User: The target is a ferredoxin from Geobacteraceae, a small electron-transfer protein. The site spans strands, loops and helices, mixing acidic side chains with aromatic ones. My binder is an antibody Fv, numbered sequentially along each chain.

Target: MTKAPLVDKDVCISCGLCVDNIPDVFRFDDDNKAECFDPNGAAEDVIQSDAIDACPVSCISWSTDPDYLKSFA

Starting antibody: VH: QVQLVQSGAEVKKPGASVKVSCKASGYTILRDSTHWVRQAPGQGLEWMGRIKPFDGETKYAPRLQDRVTMTRDTSTSTVYMELSSLRSEDTAVYYCARSIGGNRNQPSVWGQGTTVTVSS VL: DVVMTQSPLSLPVTLGQPASISCKSSQSVQNDYGYNWLNWFQQRPGQSPRRLIYKASNRDSGVPDRFSGSGSGTDFTLKISRVEAEDVGVYYCMQTFEKPRTFGQGTRLEIK

The predicted pose of the binder on its target:
Amino acid sequence: MTKAPLVDKDVCISCGLCVDNIPDVFRFDDDNKAECFDPNGAAEDVIQSDAIDACPVSCISWSTDPDYLKSFA
Amino acid sequence: QVQLVQSGAEVKKPGASVKVSCKASGYTILRDSTHWVRQAPGQGLEWMGRIKPFDGETKYAPRLQDRVTMTRDTSTSTVYMELSSLRSEDTAVYYCARSIGGNRNQPSVWGQGTTVTVSS
Amino acid sequence: DVVMTQSPLSLPVTLGQPASISCKSSQSVQNDYGYNWLNWFQQRPGQSPRRLIYKASNRDSGVPDRFSGSGSGTDFTLKISRVEAEDVGVYYCMQTFEKPRTFGQGTRLEIK
Repeated sequence: MTKAPLVDKDVCISCGLCVDNIPDVFRFDDDNKAECFDPNGAAEDVIQSDAIDACPVSCISWSTDPDYLKSFA
Repeated sequence: QVQLVQSGAEVKKPGASVKVSCKASGYTILRDSTHWVRQAPGQGLEWMGRIKPFDGETKYAPRLQDRVTMTRDTSTSTVYMELSSLRSEDTAVYYCARSIGGNRNQPSVWGQGTTVTVSS
Repeated sequence: DVVMTQSPLSLPVTLGQPASISCKSSQSVQNDYGYNWLNWFQQRPGQSPRRLIYKASNRDSGVPDRFSGSGSGTDFTLKISRVEAEDVGVYYCMQTFEKPRTFGQGTRLEIK
């Protein structure tokens, strides 16, 4: 994979929108912040429209950081 | 599935330190927090803090924050909890655990527990 | 710290009968979006705890459907519809709304 959605946990307000919309990609972490656990759980355009664009505080972005991408292996 | 295996029982004197290890085996999500929870004999559960193994970020219970340190070794999939300046009140079983928060489709995983006895 | 108060602390139950455990928090553990950050754990004799219920009412995978959680805000209930011998143990609620995470003092369930 070449990119994955990354949640800025300092900005995340724990509203649950991305988790509810795309539960196969997003979950709550142990601090009740959203996080991506499986970037392949939905199509990229679904992640864009239903999580990234939908986030009320715009805390989700695409990341290409190789260290981040390795965390899903 | 993920298993958490902890180091063996320890007997310590007051004022010493103890370091308990927690090794993950099987499939693991490196971004998941590992929590430490202790249980004094005949008592309930006390949350001590957590560490994220991937980046080492920690949060500690304020009551313990001056004495507890959590670290990790990503090459061995192991996290450590060290408690210093031990007192008799620190006698407890110490558990490491993952997924004690509210995650869908992710059952909790707990280590077997490590008994730490602090006696003079 | 959020104080979690369980009742009863000791709960003898006849096999096959229902059991109900109350957990009350000193402040709301519900966020502005309706999530109740309250989990239930079971600790069987001599074993590590395991999570039964997360976010007040969601059963973990592998937890029998005789376990159910309900409640909101400050008042939560764990119910076992028909107690079985394997249900003996101590049950804890835990809030994850704020730090430190705090547990109730536990409810010991026994077969009478």

Reply: The structures and binding effects here are computed, not measured, and may be mistaken. Each mutant is compared with the template, the best design so far.

User: What do heavy-chain T28N, G102S and N105T do with light-chain R101K?

Reply: They are computed to be favorable, and this mutant becomes the template. Heavy-chain N28 hydrogen-bonds to the target's S71 backbone and heavy-chain T105 rests against target F37, both from previously unengaged positions. Light-chain K101 keeps arginine's bond to the target's D30 backbone but loses its salt bridge to target D31. The new contacts may outweigh that loss.

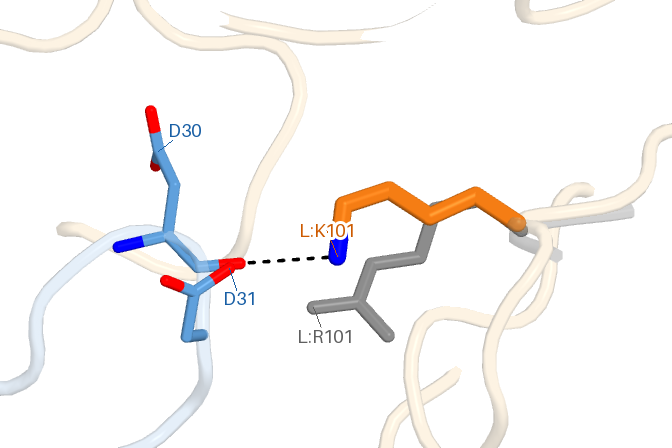
Light-chain R101K near target D30 and D31, with the old side chain gray, the new one orange and target residues blue. The close-ups each come from a single predicted structure, whose polar contacts are dashed; only those that persist from model to model count as bonds in the text.

User: What about heavy-chain T105D with light-chain Y33S and Y35L?

Reply: This mutant is computed to be neutral, so the template stays. Heavy-chain D105 leaves target F37. Light-chain S33 reaches only C15 of the target's I13–C15 loop, and light-chain L35 lacks tyrosine's hydrogen bond to target D20. New bonds from the heavy chain to target F28 and D30 may compensate.

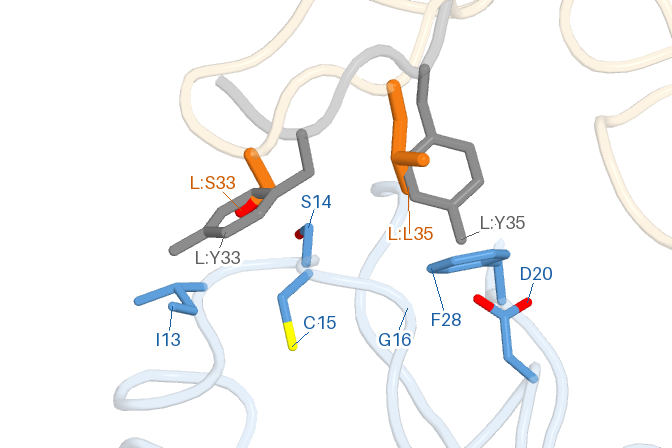
Light-chain Y35L and Y33S with target I13–G16, D20 and F28.

User: And heavy-chain R31H and K52G with light-chain W37F?

Reply: That combination is computed to be strongly unfavorable. Heavy-chain R31 reaches target C36, S71 and F72, which the shorter histidine misses. Heavy-chain G52 gives up salt bridges to target D29 and D31, and light-chain F37 loses target F28. Any of these losses could contribute.

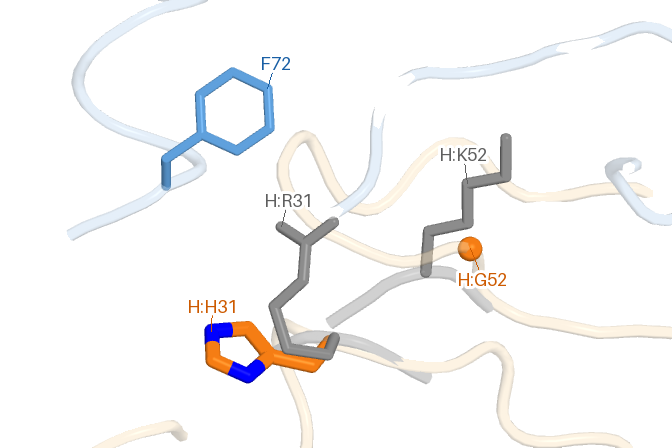
Heavy-chain R31H and K52G with target F72, the template overlaid on the mutant's pose.

User: How do heavy-chain G101K and N103W fare with light-chain Y35N?

Reply: They are computed to be highly unfavorable. The mutant cannot be placed reliably, so its contacts are unknown. In the template, heavy-chain G101 bonds to target D30 through its backbone and heavy-chain N103 lies against target R27, so larger residues might crowd this loop.

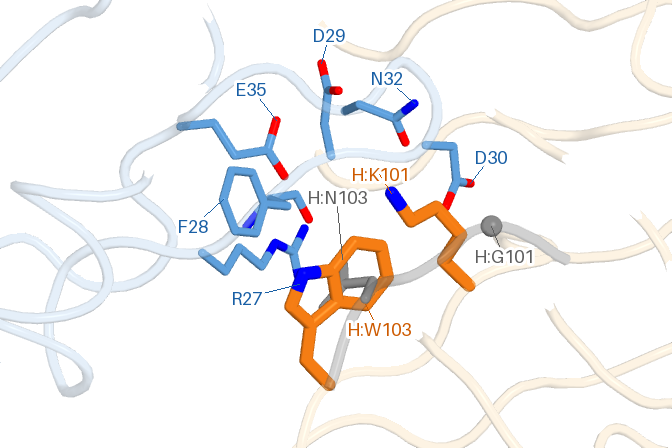
Heavy-chain N103W and G101K overlaid on the template's pose, with target R27–D30, N32 and E35.

User: What happens with heavy-chain E57D and R104P plus light-chain K99E?

Reply: The result is computed to be favorable, and all three replacements enter the template. The contacts explain this poorly: proline drops arginine's bond to the target's P23 backbone, heavy-chain D57 stays unengaged, and light-chain E99 sits near the similarly charged target D31. Added packing of heavy-chain S33 and T105 against target D30 and R27 may help.

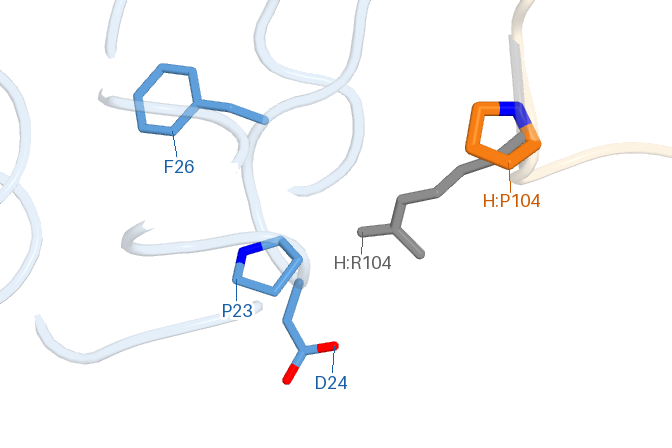
Heavy-chain R104P beside target P23, D24 and F26.

User: What of heavy-chain F54L, S99Y and I100Y with light-chain Y35L?

Reply: Together they are computed to be very unfavorable. The new tyrosines engage target R27, F28 and D30, but heavy-chain L54 loses the ring's packing against the target's helical D67, Y68 and S71. Light-chain L35 also loses target G16, and heavy-chain T105 disengages. The losses apparently dominate.

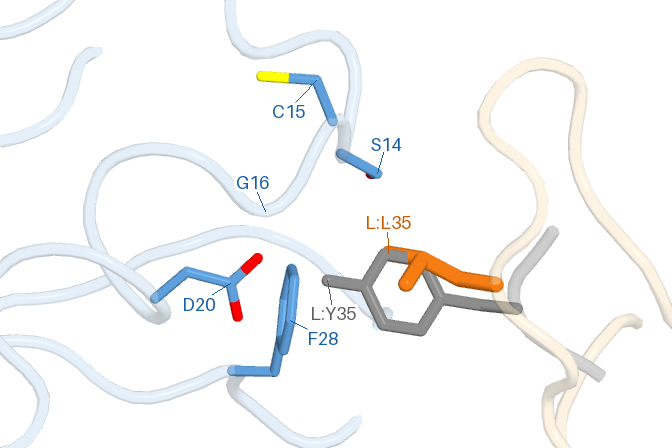
Light-chain Y35L with target S14–G16, D20 and F28.

User: Suppose the replacements are heavy-chain S102G, N103S and P107K with light-chain F97Q?

Reply: Their effect is computed to be neutral, and the template is unchanged. Heavy-chain S103 only brushes target R27, where asparagine sits snugly. The other positions make little or no contact before or after, which may explain the tolerance.

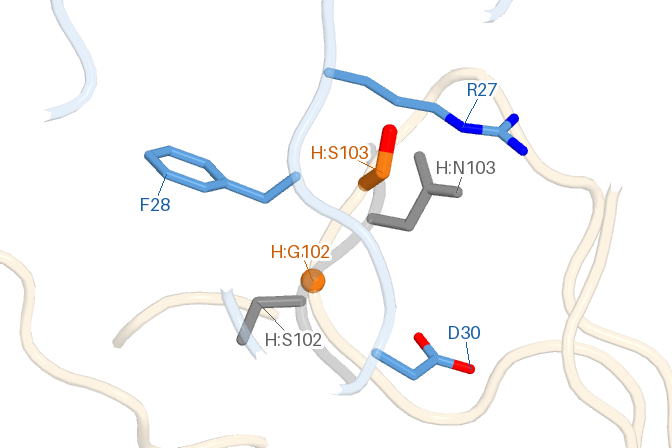
Heavy-chain N103S and S102G near target R27, F28 and D30.

User: And heavy-chain R31Y and S99V with light-chain N31T?

Reply: This set is computed to be strongly unfavorable. Tyrosine trades arginine's hydrogen bonds with target R27, C36 and S71 for packing against target Y68, and light-chain T31 loses the bond to the target's S14 backbone. A backbone bond from heavy-chain V99 to target D30 seems insufficient compensation.

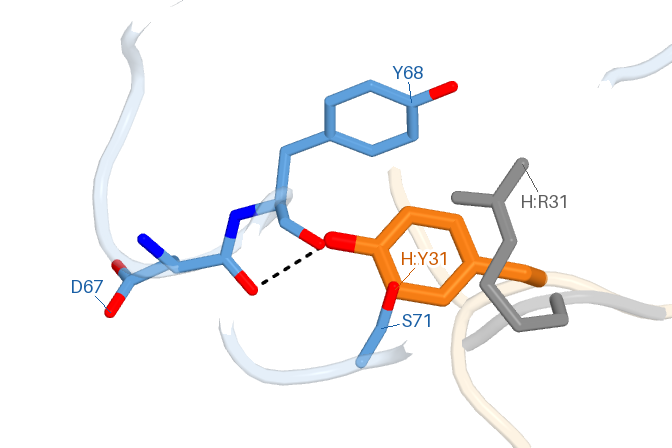
Heavy-chain R31Y with target D67, Y68 and S71, the template overlaid on the mutant's pose.

User: How about heavy-chain N28T and F54I with light-chain Y33V?

Reply: These are computed to be highly unfavorable. Heavy-chain T28 loses the bonds to the target backbone at S71 and A73, and heavy-chain I54 merely grazes the helix. Light-chain V33 keeps target C15 but not I13 or S14. Small branched side chains probably cover these surfaces less well than rings.

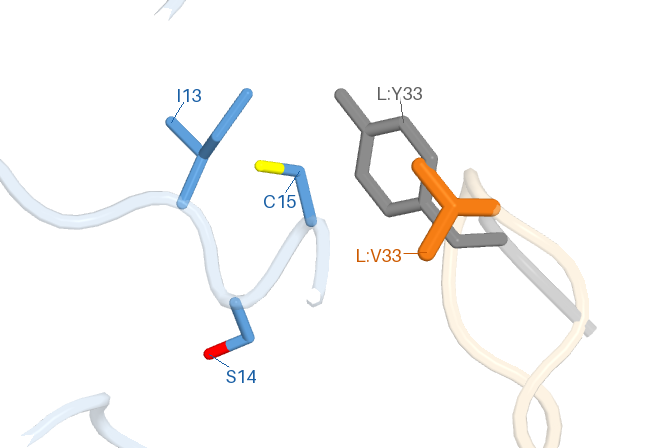
Light-chain Y33V beside target I13, S14 and C15.

User: What does heavy-chain S99V do with light-chain N31L and Y35E?

Reply: The mutant is computed to be very unfavorable, with no dependable structure to inspect. Leucine cannot reproduce asparagine's side-chain hydrogen bonding, used here for the target's S14 backbone. Glutamate replaces a ring lying against target G16 and F28, and might repel target D20.

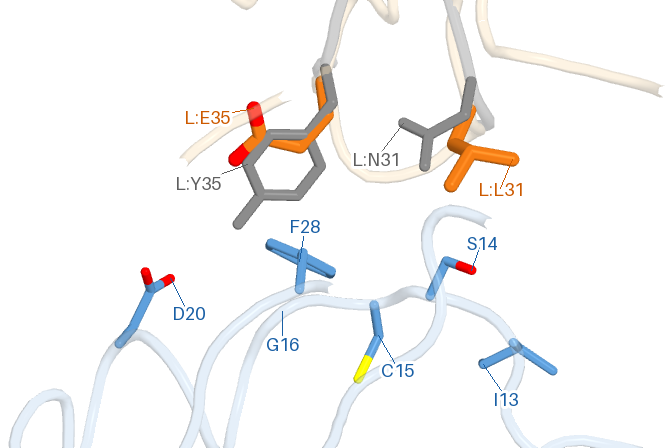
Light-chain Y35E and N31L with target I13–G16, D20 and F28.

User: And heavy-chain S33R and H35N with light-chain Y35V?

Reply: They are computed to be strongly unfavorable, and the antibody shifts position. Heavy-chain R33 forms salt bridges with target D30 and E35 but approaches the target's positive K9 and R27. Heavy-chain N35 loses histidine's bond to target D30, and light-chain V35 leaves target F28. New salt bridges apparently cannot offset the disturbed fit.

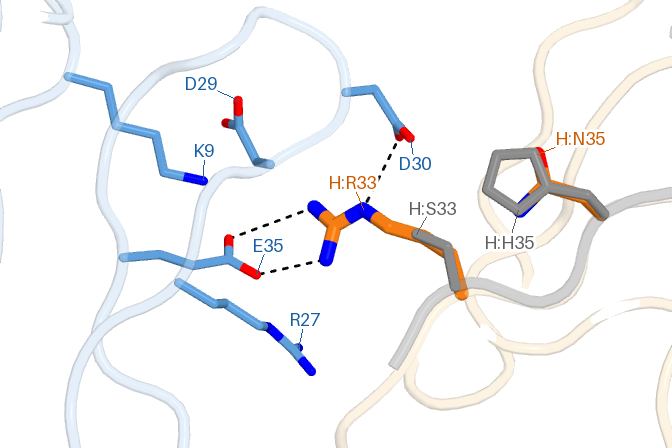
Heavy-chain S33R and H35N with target K9, R27, D29, D30 and E35, the template overlaid on the mutant's pose.

User: What follows from heavy-chain F54D, S99N and N103Y with light-chain W37N?

Reply: The outcome is computed to be highly unfavorable. The mutant's placement is uncertain, so explanations are tentative. Heavy-chain D54 could put negative charge beside target D67, while light-chain N37 removes the broad ring covering target F28 and N32.

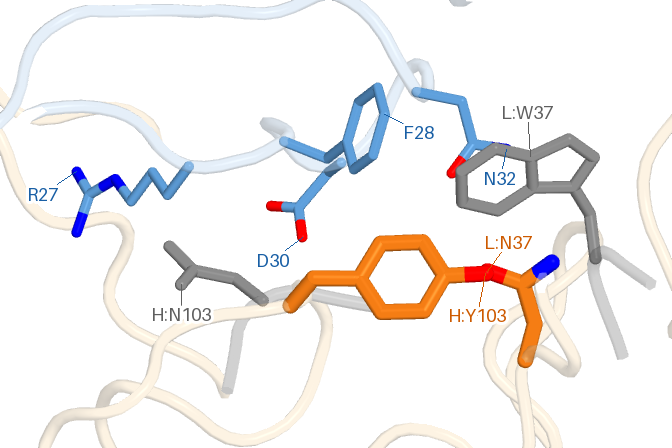
Heavy-chain N103Y and light-chain W37N with target R27, F28, D30 and N32.

User: How do light-chain Y33Q, F97L and K101D compare?

Reply: Against the template, they are computed to be very unfavorable. Light-chain Q33 loses target I13 and S14, and light-chain D101 loses the bond to the target's D30 backbone. An acid plausibly suits this acidic loop poorly. Light-chain position 97 remains peripheral.

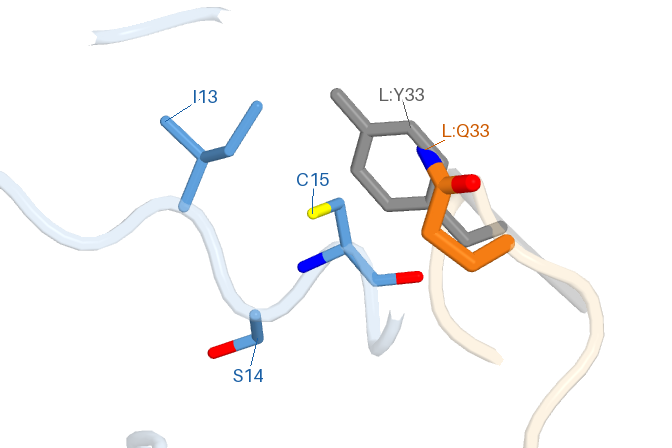
Light-chain Y33Q near target I13, S14 and C15.

User: What about heavy-chain N28T and I100F with light-chain F97R and K101R?

Reply: This combination is computed to be strongly unfavorable. Light-chain R101 regains its salt bridge with target D31, and the backbone of heavy-chain F100 bonds to target D30. However, heavy-chain T28 releases target S71 and A73, and heavy-chain L30, R31 and F54 also lose contacts, which may matter more.

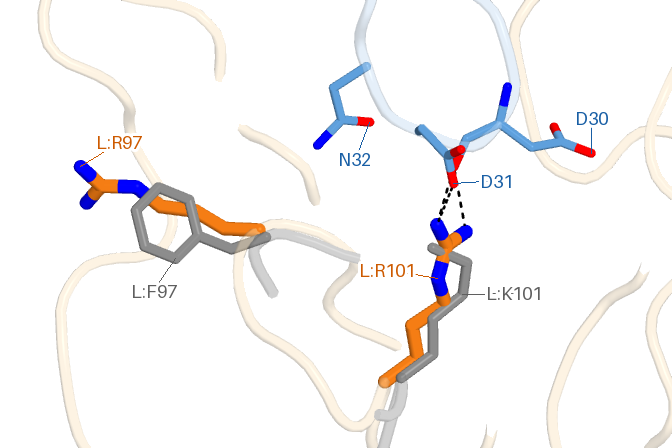
Light-chain K101R and F97R with target D30, D31 and N32.

User: And heavy-chain H35R and S102Y with light-chain W37Q and F97D?

Reply: Those replacements are computed to be highly unfavorable, and no trustworthy arrangement emerges. Arginine may be too long for histidine's place against target D30, and glutamine probably cannot match tryptophan's packing against target F28 and N32.

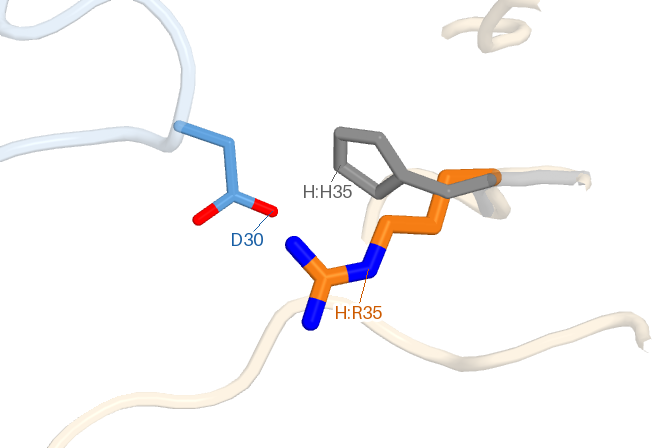
Heavy-chain H35R overlaid on the template's pose, beside target D30.

User: How do heavy-chain N28T, F54Q and N103A fare with light-chain Y33W?

Reply: They are computed to be unfavorable. Light-chain W33 preserves tyrosine's coverage of target I13–C15, and heavy-chain A103 moves from target R27 to D29 and D30. Heavy-chain T28 and Q54 lose most of the contact around target S71, the likelier source of the cost.

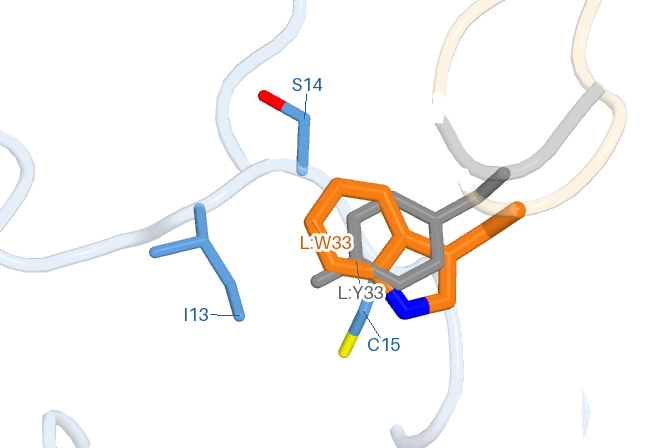
Light-chain Y33W beside target I13, S14 and C15.

User: What do heavy-chain K52G and P53D do with light-chain V29L?

Reply: This mutant is computed to be favorable and becomes the template. Removing heavy-chain K52 sacrifices salt bridges to target D29 and D31 but takes a positive charge away from target K9, which now pairs with heavy-chain D53, despite target E35 nearby. The backbones of heavy-chain S99, I100 and S102 gain bonds to target D30, while light-chain L29 stays off the interface. K52G also occurs in a strongly unfavorable mutant, so the accompanying replacements appear to matter.

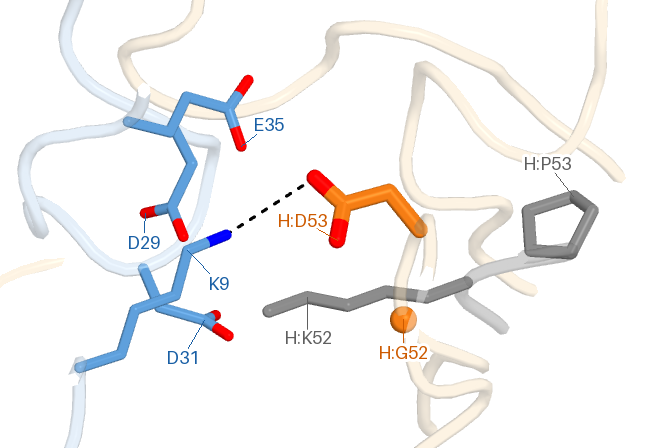
Heavy-chain K52G and P53D with target K9, D29, D31 and E35.

User: Which design is best overall?

Reply: The current template, whose predicted binding is far more favorable than the starting antibody's. It carries heavy-chain T28N, K52G, P53D, E57D, G102S, R104P and N105T, with light-chain V29L, K99E and R101K.

Final antibody: VH: QVQLVQSGAEVKKPGASVKVSCKASGYNILRDSTHWVRQAPGQGLEWMGRIGDFDGDTKYAPRLQDRVTMTRDTSTSTVYMELSSLRSEDTAVYYCARSIGSNPTQPSVWGQGTTVTVSS VL: DVVMTQSPLSLPVTLGQPASISCKSSQSLQNDYGYNWLNWFQQRPGQSPRRLIYKASNRDSGVPDRFSGSGSGTDFTLKISRVEAEDVGVYYCMQTFEEPKTFGQGTRLEIK

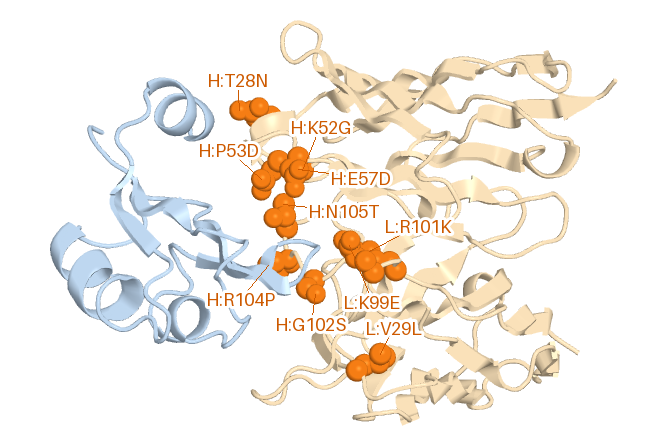
The whole final complex, with the target pale blue, the antibody pale orange and side chains that differ from the start as orange spheres.

User: What does this target want from a binder?

Reply: Every mutant combines replacements, so individual preferences are inferences. Around target D30 and D31, the predictions favor hydrogen-bond donors and well-placed positive charge: heavy-chain H35 and R50, the heavy-chain backbone from 99 to 103, and light-chain K101. The target's basic K9 and R27 instead take acids, heavy-chain D53 and D32.

At the helix around target S71, they favor heavy-chain N28 for backbone bonding, R31 for its long polar reach and F54 for aromatic packing. Across the site, light-chain W37 supplies a large ring against target F28 and N32. Light-chain Y33 and Y35 cover the target's I13–G16 loop, although one neutral mutant does without both.

The predictions argue against removing the rings at heavy-chain 54 or light-chain 37, replacing heavy-chain R31 or H35, adding bulk at heavy-chain 99–103, and gaining a salt bridge at the expense of the helix contacts.